Engineer: The target is a WGR domain-containing protein from Bradyrhizobium valentinum, possibly just one domain of it, and the binder is a nanobody.

Target sequence: MRSADVQEGFYYEKANRRGWLRLAVKVRGDTVTYIDFTGIGECTGFGRWAQRRLTLAEARAEFPREVAKISEQIAIVSAKAEATNFRARHS

Starting nanobody, numbered sequentially along the chain: QVQLVESGGGLVQAGDSLRVSCAGSGFVFELAGMGWFRQAPGKEREFVASISPRGSAYYADSVRGRFTISRDNAESMMYLQMNSLKPEDTAVYYCAAQNLLFSPRLYRGEVDYWGQGTQVTVSS

Structure prediction before any mutation:
């Protein structure tokens, strides 16, 4: 799919790789910030990587284990970012 | 498509309590800072309260101690519990969101998404 068609808040499955998911968090031009099972990432050409868009409900129904791993990474990313911002604001 | 939908506004008497809600969709709710702003007739839109993804809250001085902001990330909902309401709390209340904001304070100029607003009217 085209990178311009990537939407924040949707899961994307890798072309020809069942269950390899990325959650698109932020889109700026051709650059997409995403969460996968390893954490937060950023790339260009995200639309060429992705074959299929899934809502949260669709992704959870079809890929419950993979969505659970991404949910764990969301919590880790959020906690690390908040701790860093708190220290920066108080130093 | 991002949507922020407020509900729960209405007409109440001074001293009453009211809870307004915001449903968020079309973005990663649990990675967004969320907040409430309000606008009275003839005034600029002003900050009320905001809350980080993990639940750290920040309040305007005029509402601290009376209002409580909260969020339910599992349901993609944010709430504002308004107690001891005063006529000066009368305004349209707007839900606001900023993607990837991890500190508790949300600034009006940095809001990525706005709701349509819900009217709260407090009569004496």
């Amino acid at each position: 799919m085209r990178s311009a068609d990537v939407q924040e808040g949707f899961y994307y499955e890798k072309a020809n790789r069942r269950g390899w998911l990325r959650l698109a968090v932020k889109v700026r031009g051709d650059t997409v910030t995403y969460i996968d099972f390893t954490g937060i990432g950023e790339c260009t050409g995200f639309g060429r990587w992705a074959q299929r868009r899934l809502t949260l409900a669709e992704a959870r129904a079809e890929f419950p284990r993979e969505v659970a791993k991404i949910s764990e990474q969301i919590a880790i990313v959020s906690a690390k970012a908040e701790a860093t911002n708190f220290r920066a604001r108080h130093s | 498509q991002v949507q922020l939908v407020e509900s729960g506004g209405g007409l109440v008497q001074a001293g009453d309590s009211l809870r307004v809600s915001c449903a968020g969709s079309g973005f990663v709710f649990e990675l967004a800072g969320m907040g409430w702003f309000r606008q009275a007739p003839g005034k600029e839109r002003e900050f009320v309260a905001s809350i980080s993804p993990r639940g750290s809250a920040y309040y305007a001085d005029s509402v601290r101690g009376r209002f409580t902001i909260s969020r339910d990330n599992a349901e993609s909902m944010m709430y504002l519990q308004m107690n001891s309401l005063k006529p000066e709390d009368t305004a349209v209340y707007y839900c606001a969101a900023q993607n990837l904001l991890f500190s508790p304070r949300l600034y009006r100029g940095e809001v990525d998404y706005w709701g349509q607003g819900t009217q709260v009217t407090v009569s004496s």

Where is the site?

Analyst: It spans the target's strand residues L23 to K26 and I35, a helical face from I74 to E82, and nearby loops. All structures and binding effects here come from computation, not measurement.

Engineer: In the binder's CDR3, L100 rests against target V25 and K26. Does the L100→H mutant retain less affinity than the starting sequence?

Analyst: Yes, it is predicted to retain less, and it has no reliable docking position. Polar histidine probably suits valine and lysine's hydrocarbon stem less well than leucine does.

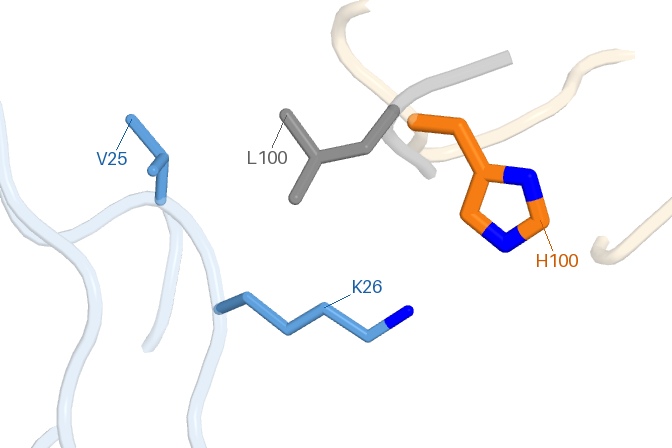
L100→H beside target V25 and K26, with the old side chain gray, the new one orange and target residues blue. Each close-up shows one of several predicted models, with close polar atoms joined by dashes; a bond that most other predictions lack is treated as absent in the text.

Engineer: Next door, N99 hydrogen-bonds to target E8 and the backbone of V25. Tell me plainly whether N99→W helps or harms binding.

Analyst: It harms predicted binding, and the placement becomes uncertain. Tryptophan may be too bulky for this polar spot.

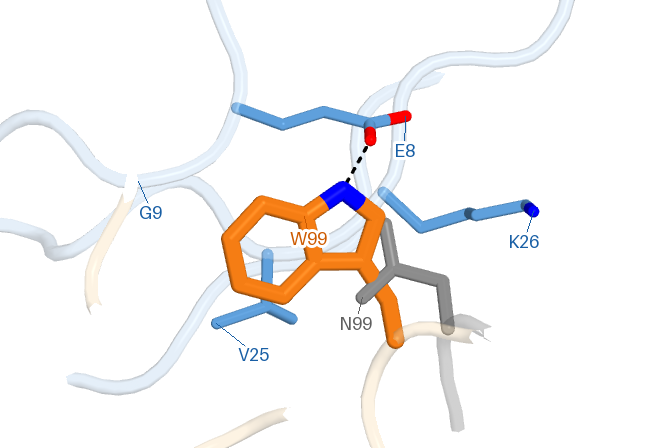
N99→W near target E8, G9, V25 and K26.

Engineer: Should I expect N99→T, replacing that same hydrogen-bonding amide, to boost binding?

Analyst: No, expect a decline, again without a trustworthy complex. In this sequence, the shorter threonine may fail to replace asparagine's bonds.

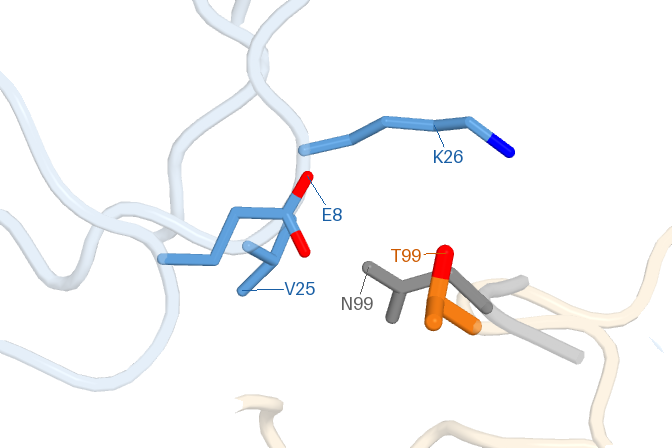
N99→T near target E8, V25 and K26.

Engineer: L31 in CDR1 nestles against target V25, I35 and I74. Does L31→F compromise binding?

Analyst: Yes, the prediction is weaker, with no dependable pose. Both residues are hydrophobic, so the likely problem is fitting a rigid ring between strand and helix.

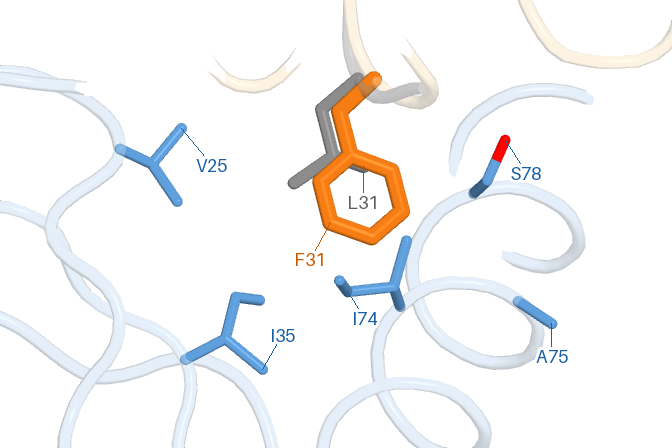
L31→F overlaid on the parent's pose, with target V25, I35, I74, A75 and S78.

Engineer: F102 in CDR3 lies on the target helix at S78, A81 and E82. Is F102→L affinity-enhancing, affinity-reducing or neutral?

Analyst: Affinity-reducing, as computed, and the binding mode is unresolved. A broad ring probably covers the small serine and alanine better than leucine can.

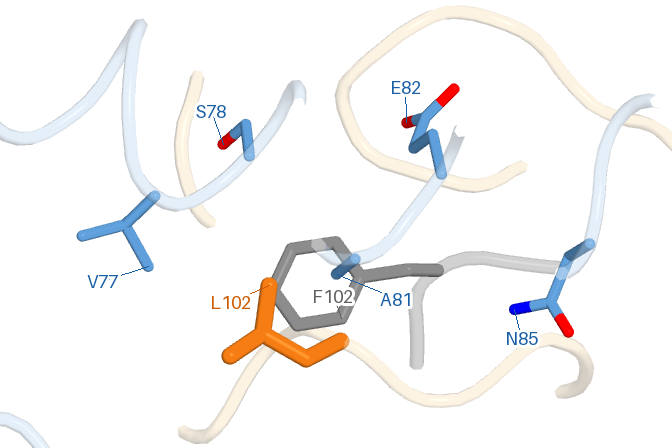
F102→L with target V77, S78, A81, E82 and N85.

Engineer: G26 in CDR1 only grazes target E8 and G9. Is G26→L predicted to be the better binder?

Analyst: No, it is predicted comparable, so G26 stays. Leucine just brushes E8, suggesting a tolerant edge. Binder R54 gains a salt bridge and S56 a hydrogen bond, both to target E82, without a net benefit.

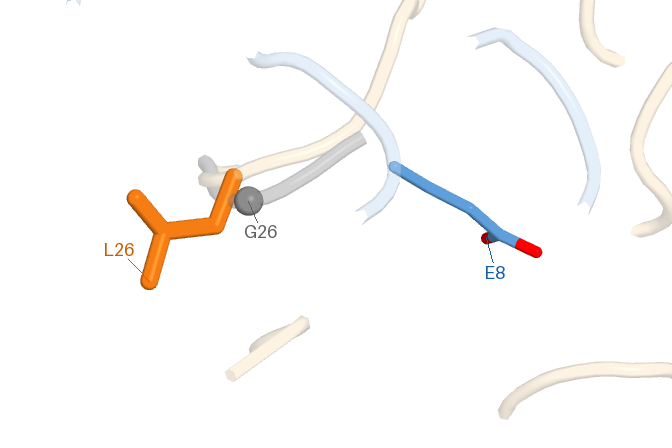
G26→L beside target E8.

Engineer: P53 in CDR2 makes only light contact with target S78 and E82. Does P53→I retain less affinity?

Analyst: Yes, less is predicted, and its position on the target is uncertain. Proline may shape the loop so that binder S52 and R54 can hydrogen-bond to E82.

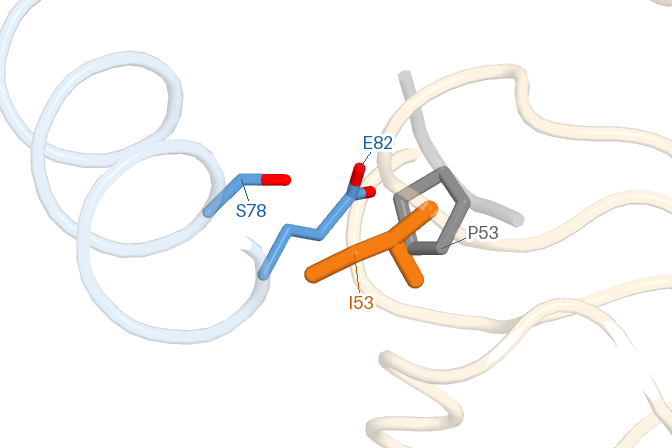
P53→I overlaid on the parent's pose, with target S78 and E82.

Engineer: Q98 in CDR3 has no consistent contact with the target. Does Q98→A help or harm?

Analyst: It helps predicted binding and enters the parent sequence, the best so far, on which subsequent mutants are built. Alanine makes no lasting contact either, so contacts don't explain the gain. A smaller residue might let CDR3 settle differently.

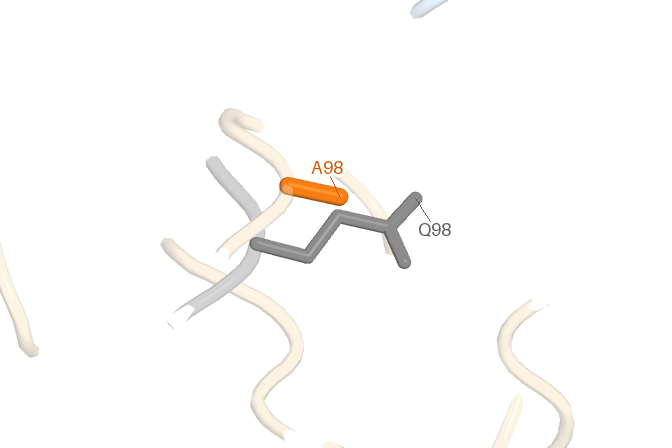
Q98→A, with no target residue close enough to draw.

Engineer: With A98 present, N99 still bonds to target E8 and the V25 backbone, and also leans on K26. Should I expect a boost from N99→T here?

Analyst: Yes, a boost is predicted, and it joins the parent sequence. Threonine trades those bonds for a hydrogen bond to K26. The same mutation fares worse alongside Q98, so its value depends on its neighbor, perhaps through the loop's shape.

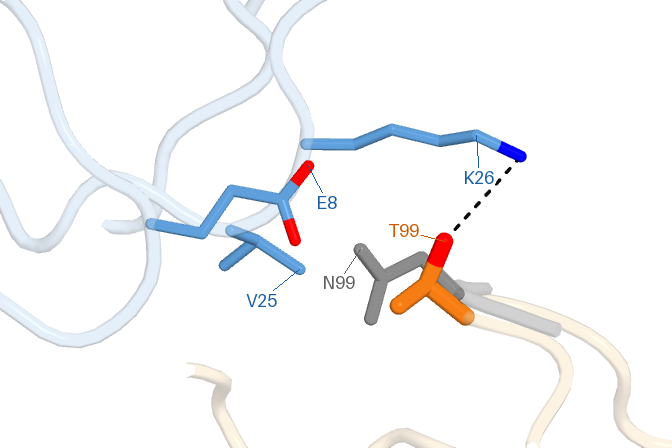
N99→T in the A98 background, near target E8, V25 and K26.

Engineer: Back at P53, which skims target S78 and E82, does P53→Y compromise binding?

Analyst: Yes, severely in the prediction, and no convincing complex emerges. As with isoleucine, lost proline rigidity or extra bulk against the helix could be responsible.

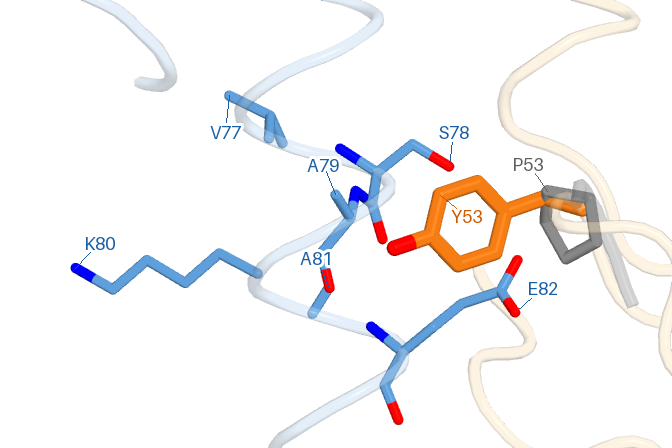
P53→Y overlaid on the parent's pose, with target V77 through E82.

Engineer: R54 in CDR2 lies along target S78, A79 and E82, with a backbone hydrogen bond to E82. How would you categorize R54→L?

Analyst: Strongly affinity-reducing, by prediction. Leucine touches the same residues, but the backbone bond disappears. Binder L31 loses contact with S78 and F102 with E82, although S56 gains a hydrogen bond to E82. Arginine's length and positive charge probably help seat the loop beside this glutamate.

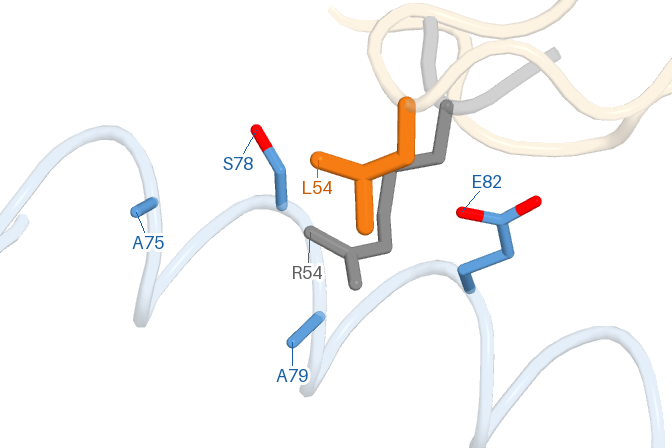
R54→L with target A75, S78, A79 and E82.

Engineer: In the current parent sequence, S103 of CDR3 hardly reaches target N85 and R89. Is S103→A predicted to bind better?

Analyst: Yes, predicted better, and it is carried forward. Alanine sits against N85 and R87, while binder E110 gains contact with target H90. Dropping the hydroxyl may allow a closer fit to the target loop.

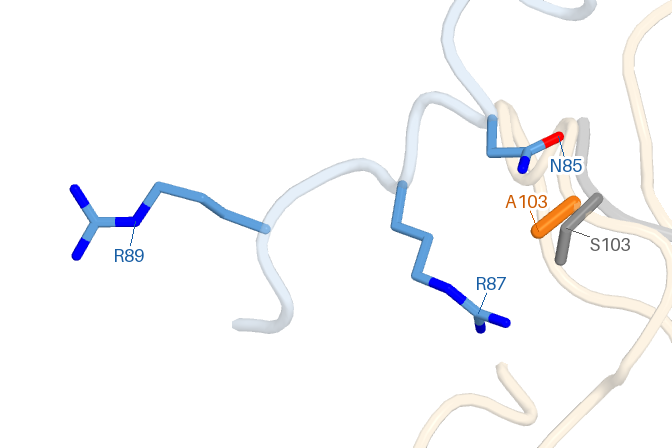
S103→A with target N85, R87 and R89.

Engineer: R105 in CDR3 makes a backbone hydrogen bond with target R87. Does R105→G retain less affinity?

Analyst: Yes, it is computed to retain less. Glycine scarcely meets R87, though binder P104 picks up a backbone bond to it. Glycine's flexibility may loosen this stretch.

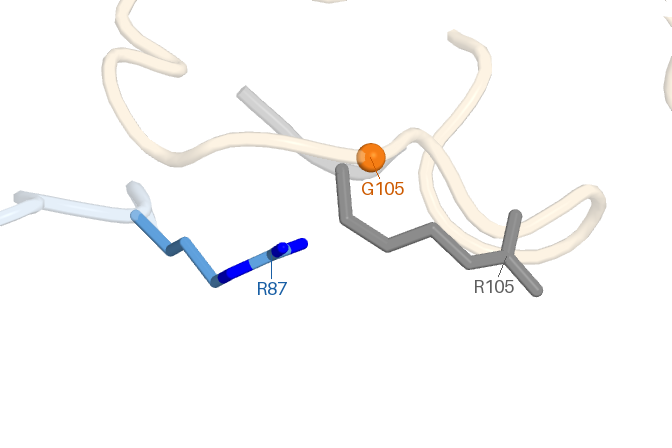
R105→G beside target R87.

Engineer: T99 now hydrogen-bonds to target K26 and rests against it. Plainly, does T99→K help or harm?

Analyst: It harms modelled binding. Lysine touches E8 and K26 and forms a salt bridge with E8, but the hydrogen bond to K26 goes, as does binder D112's salt bridge to K26. Another positive charge beside K26 may cost more than the new pair earns.

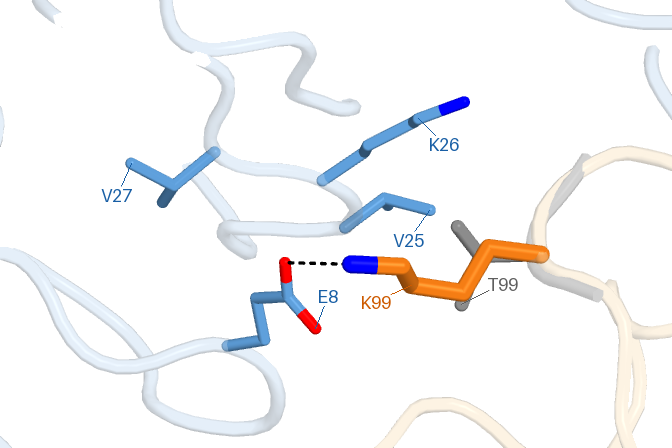
T99→K with target E8, V25, K26 and V27.

Engineer: R108 in CDR3 has no stable target contact. Should I expect R108→L to boost binding?

Analyst: No, expect essentially no change, so R108 remains. Leucine doesn't engage the target either, which may explain the tolerance. New contacts from binder L100 to target A88, and by hydrogen bond from D112 to H90, bring no overall gain.

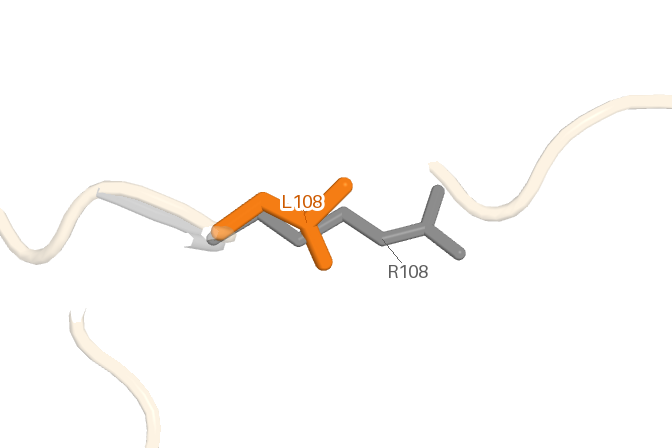
R108→L, with no target residue close enough to draw.

Engineer: L101 in CDR3 just brushes target F86 and R87. Does L101→P compromise binding?

Analyst: Yes, the predicted loss is large, and the mutant cannot be placed with confidence. Proline restricts the backbone and removes its amide hydrogen, which could distort the segment carrying binder L100 and F102.

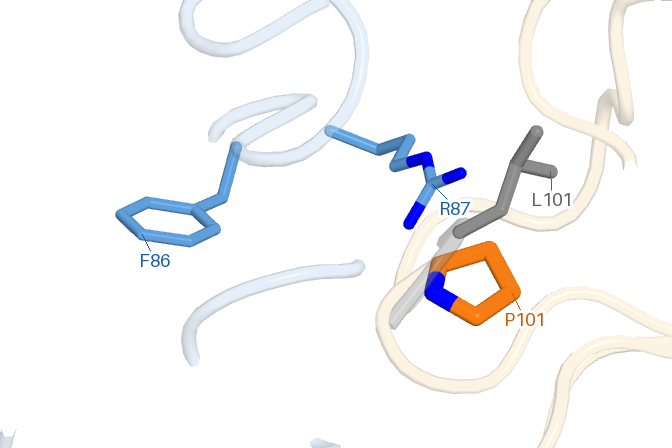
L101→P beside target F86 and R87.

Engineer: Y58 in CDR2 makes no persistent contact with the target. Which category does Y58→D fall into?

Analyst: Affinity-enhancing in the prediction, so the parent sequence takes it. Aspartate also stays clear of the target, and binder F102 loses its contact with target E82. The contacts don't account for this improvement.

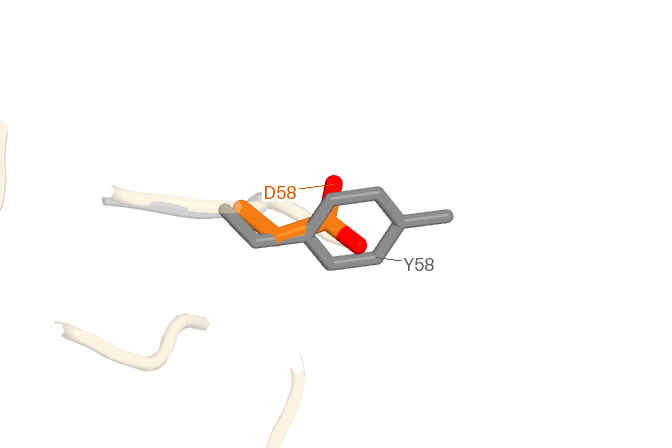
Y58→D, with no target residue close enough to draw.

Engineer: A103 sits against target N85 and R87. Is A103→V predicted to be the better binder?

Analyst: No, predicted far worse. Valine keeps both contacts, while binder E30 gains one with target I74 and F102 regains E82. The contacts don't explain the loss, though a branched side chain may strain a spot that suits alanine.

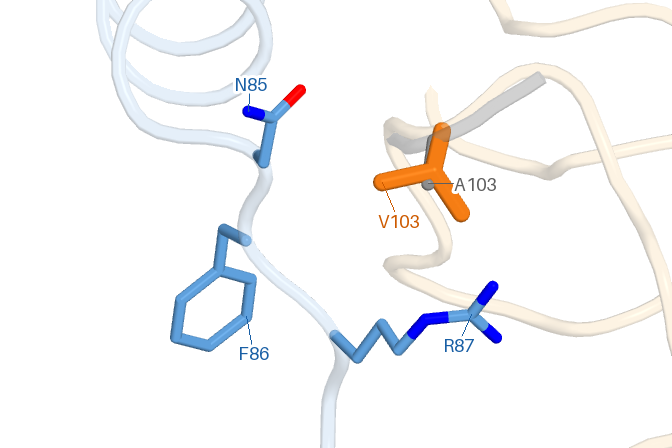
A103→V with target N85, F86 and R87.

Engineer: Which design comes out best overall?

Analyst: The one carrying Y58→D + Q98→A + N99→T + S103→A. It is predicted to bind far better than the starting nanobody, with a confidently modelled interface.

Its sequence: QVQLVESGGGLVQAGDSLRVSCAGSGFVFELAGMGWFRQAPGKEREFVASISPRGSADYADSVRGRFTISRDNAESMMYLQMNSLKPEDTAVYYCAAATLLFAPRLYRGEVDYWGQGTQVTVSS

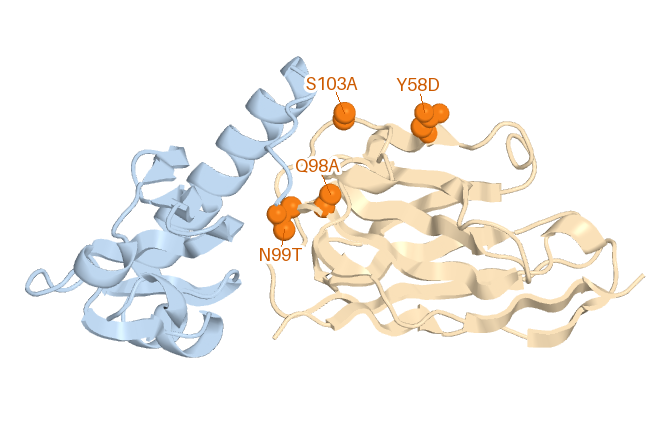
The final complex, with the target pale blue, the binder pale orange and side chains that differ from the start as orange spheres.

Engineer: What does this target want from a binder?

Analyst: The predictions favor aliphatic side chains over the target's strands: binder V28 on L23 and V25, L31 between V25 and the helix, and L100 on V25, K26 and T33. Along the helix they favor an aromatic F102 over S78 and A81, plus S52 and R54 bonding to E82, with proline between them.

CDR3 holds the target loop through backbone hydrogen bonds, L100 to A88, F102 to F86 and R105 to R87, and alanine is preferred at 103. Polar partners complete the modelled interface: binder T99, favored alongside A98, and D112 meet target K26; Y113 bonds to E8; and E110 pairs with R87, which Y107 also touches. Aspartate is favored over tyrosine at 58, for unclear reasons.

The predictions argue against bulkier residues at binder positions 31, 53, 99 and 103, histidine at 100, leucine at 54 or 102, proline at 101 and glycine at 105. Added contacts alone do not ensure better predicted binding.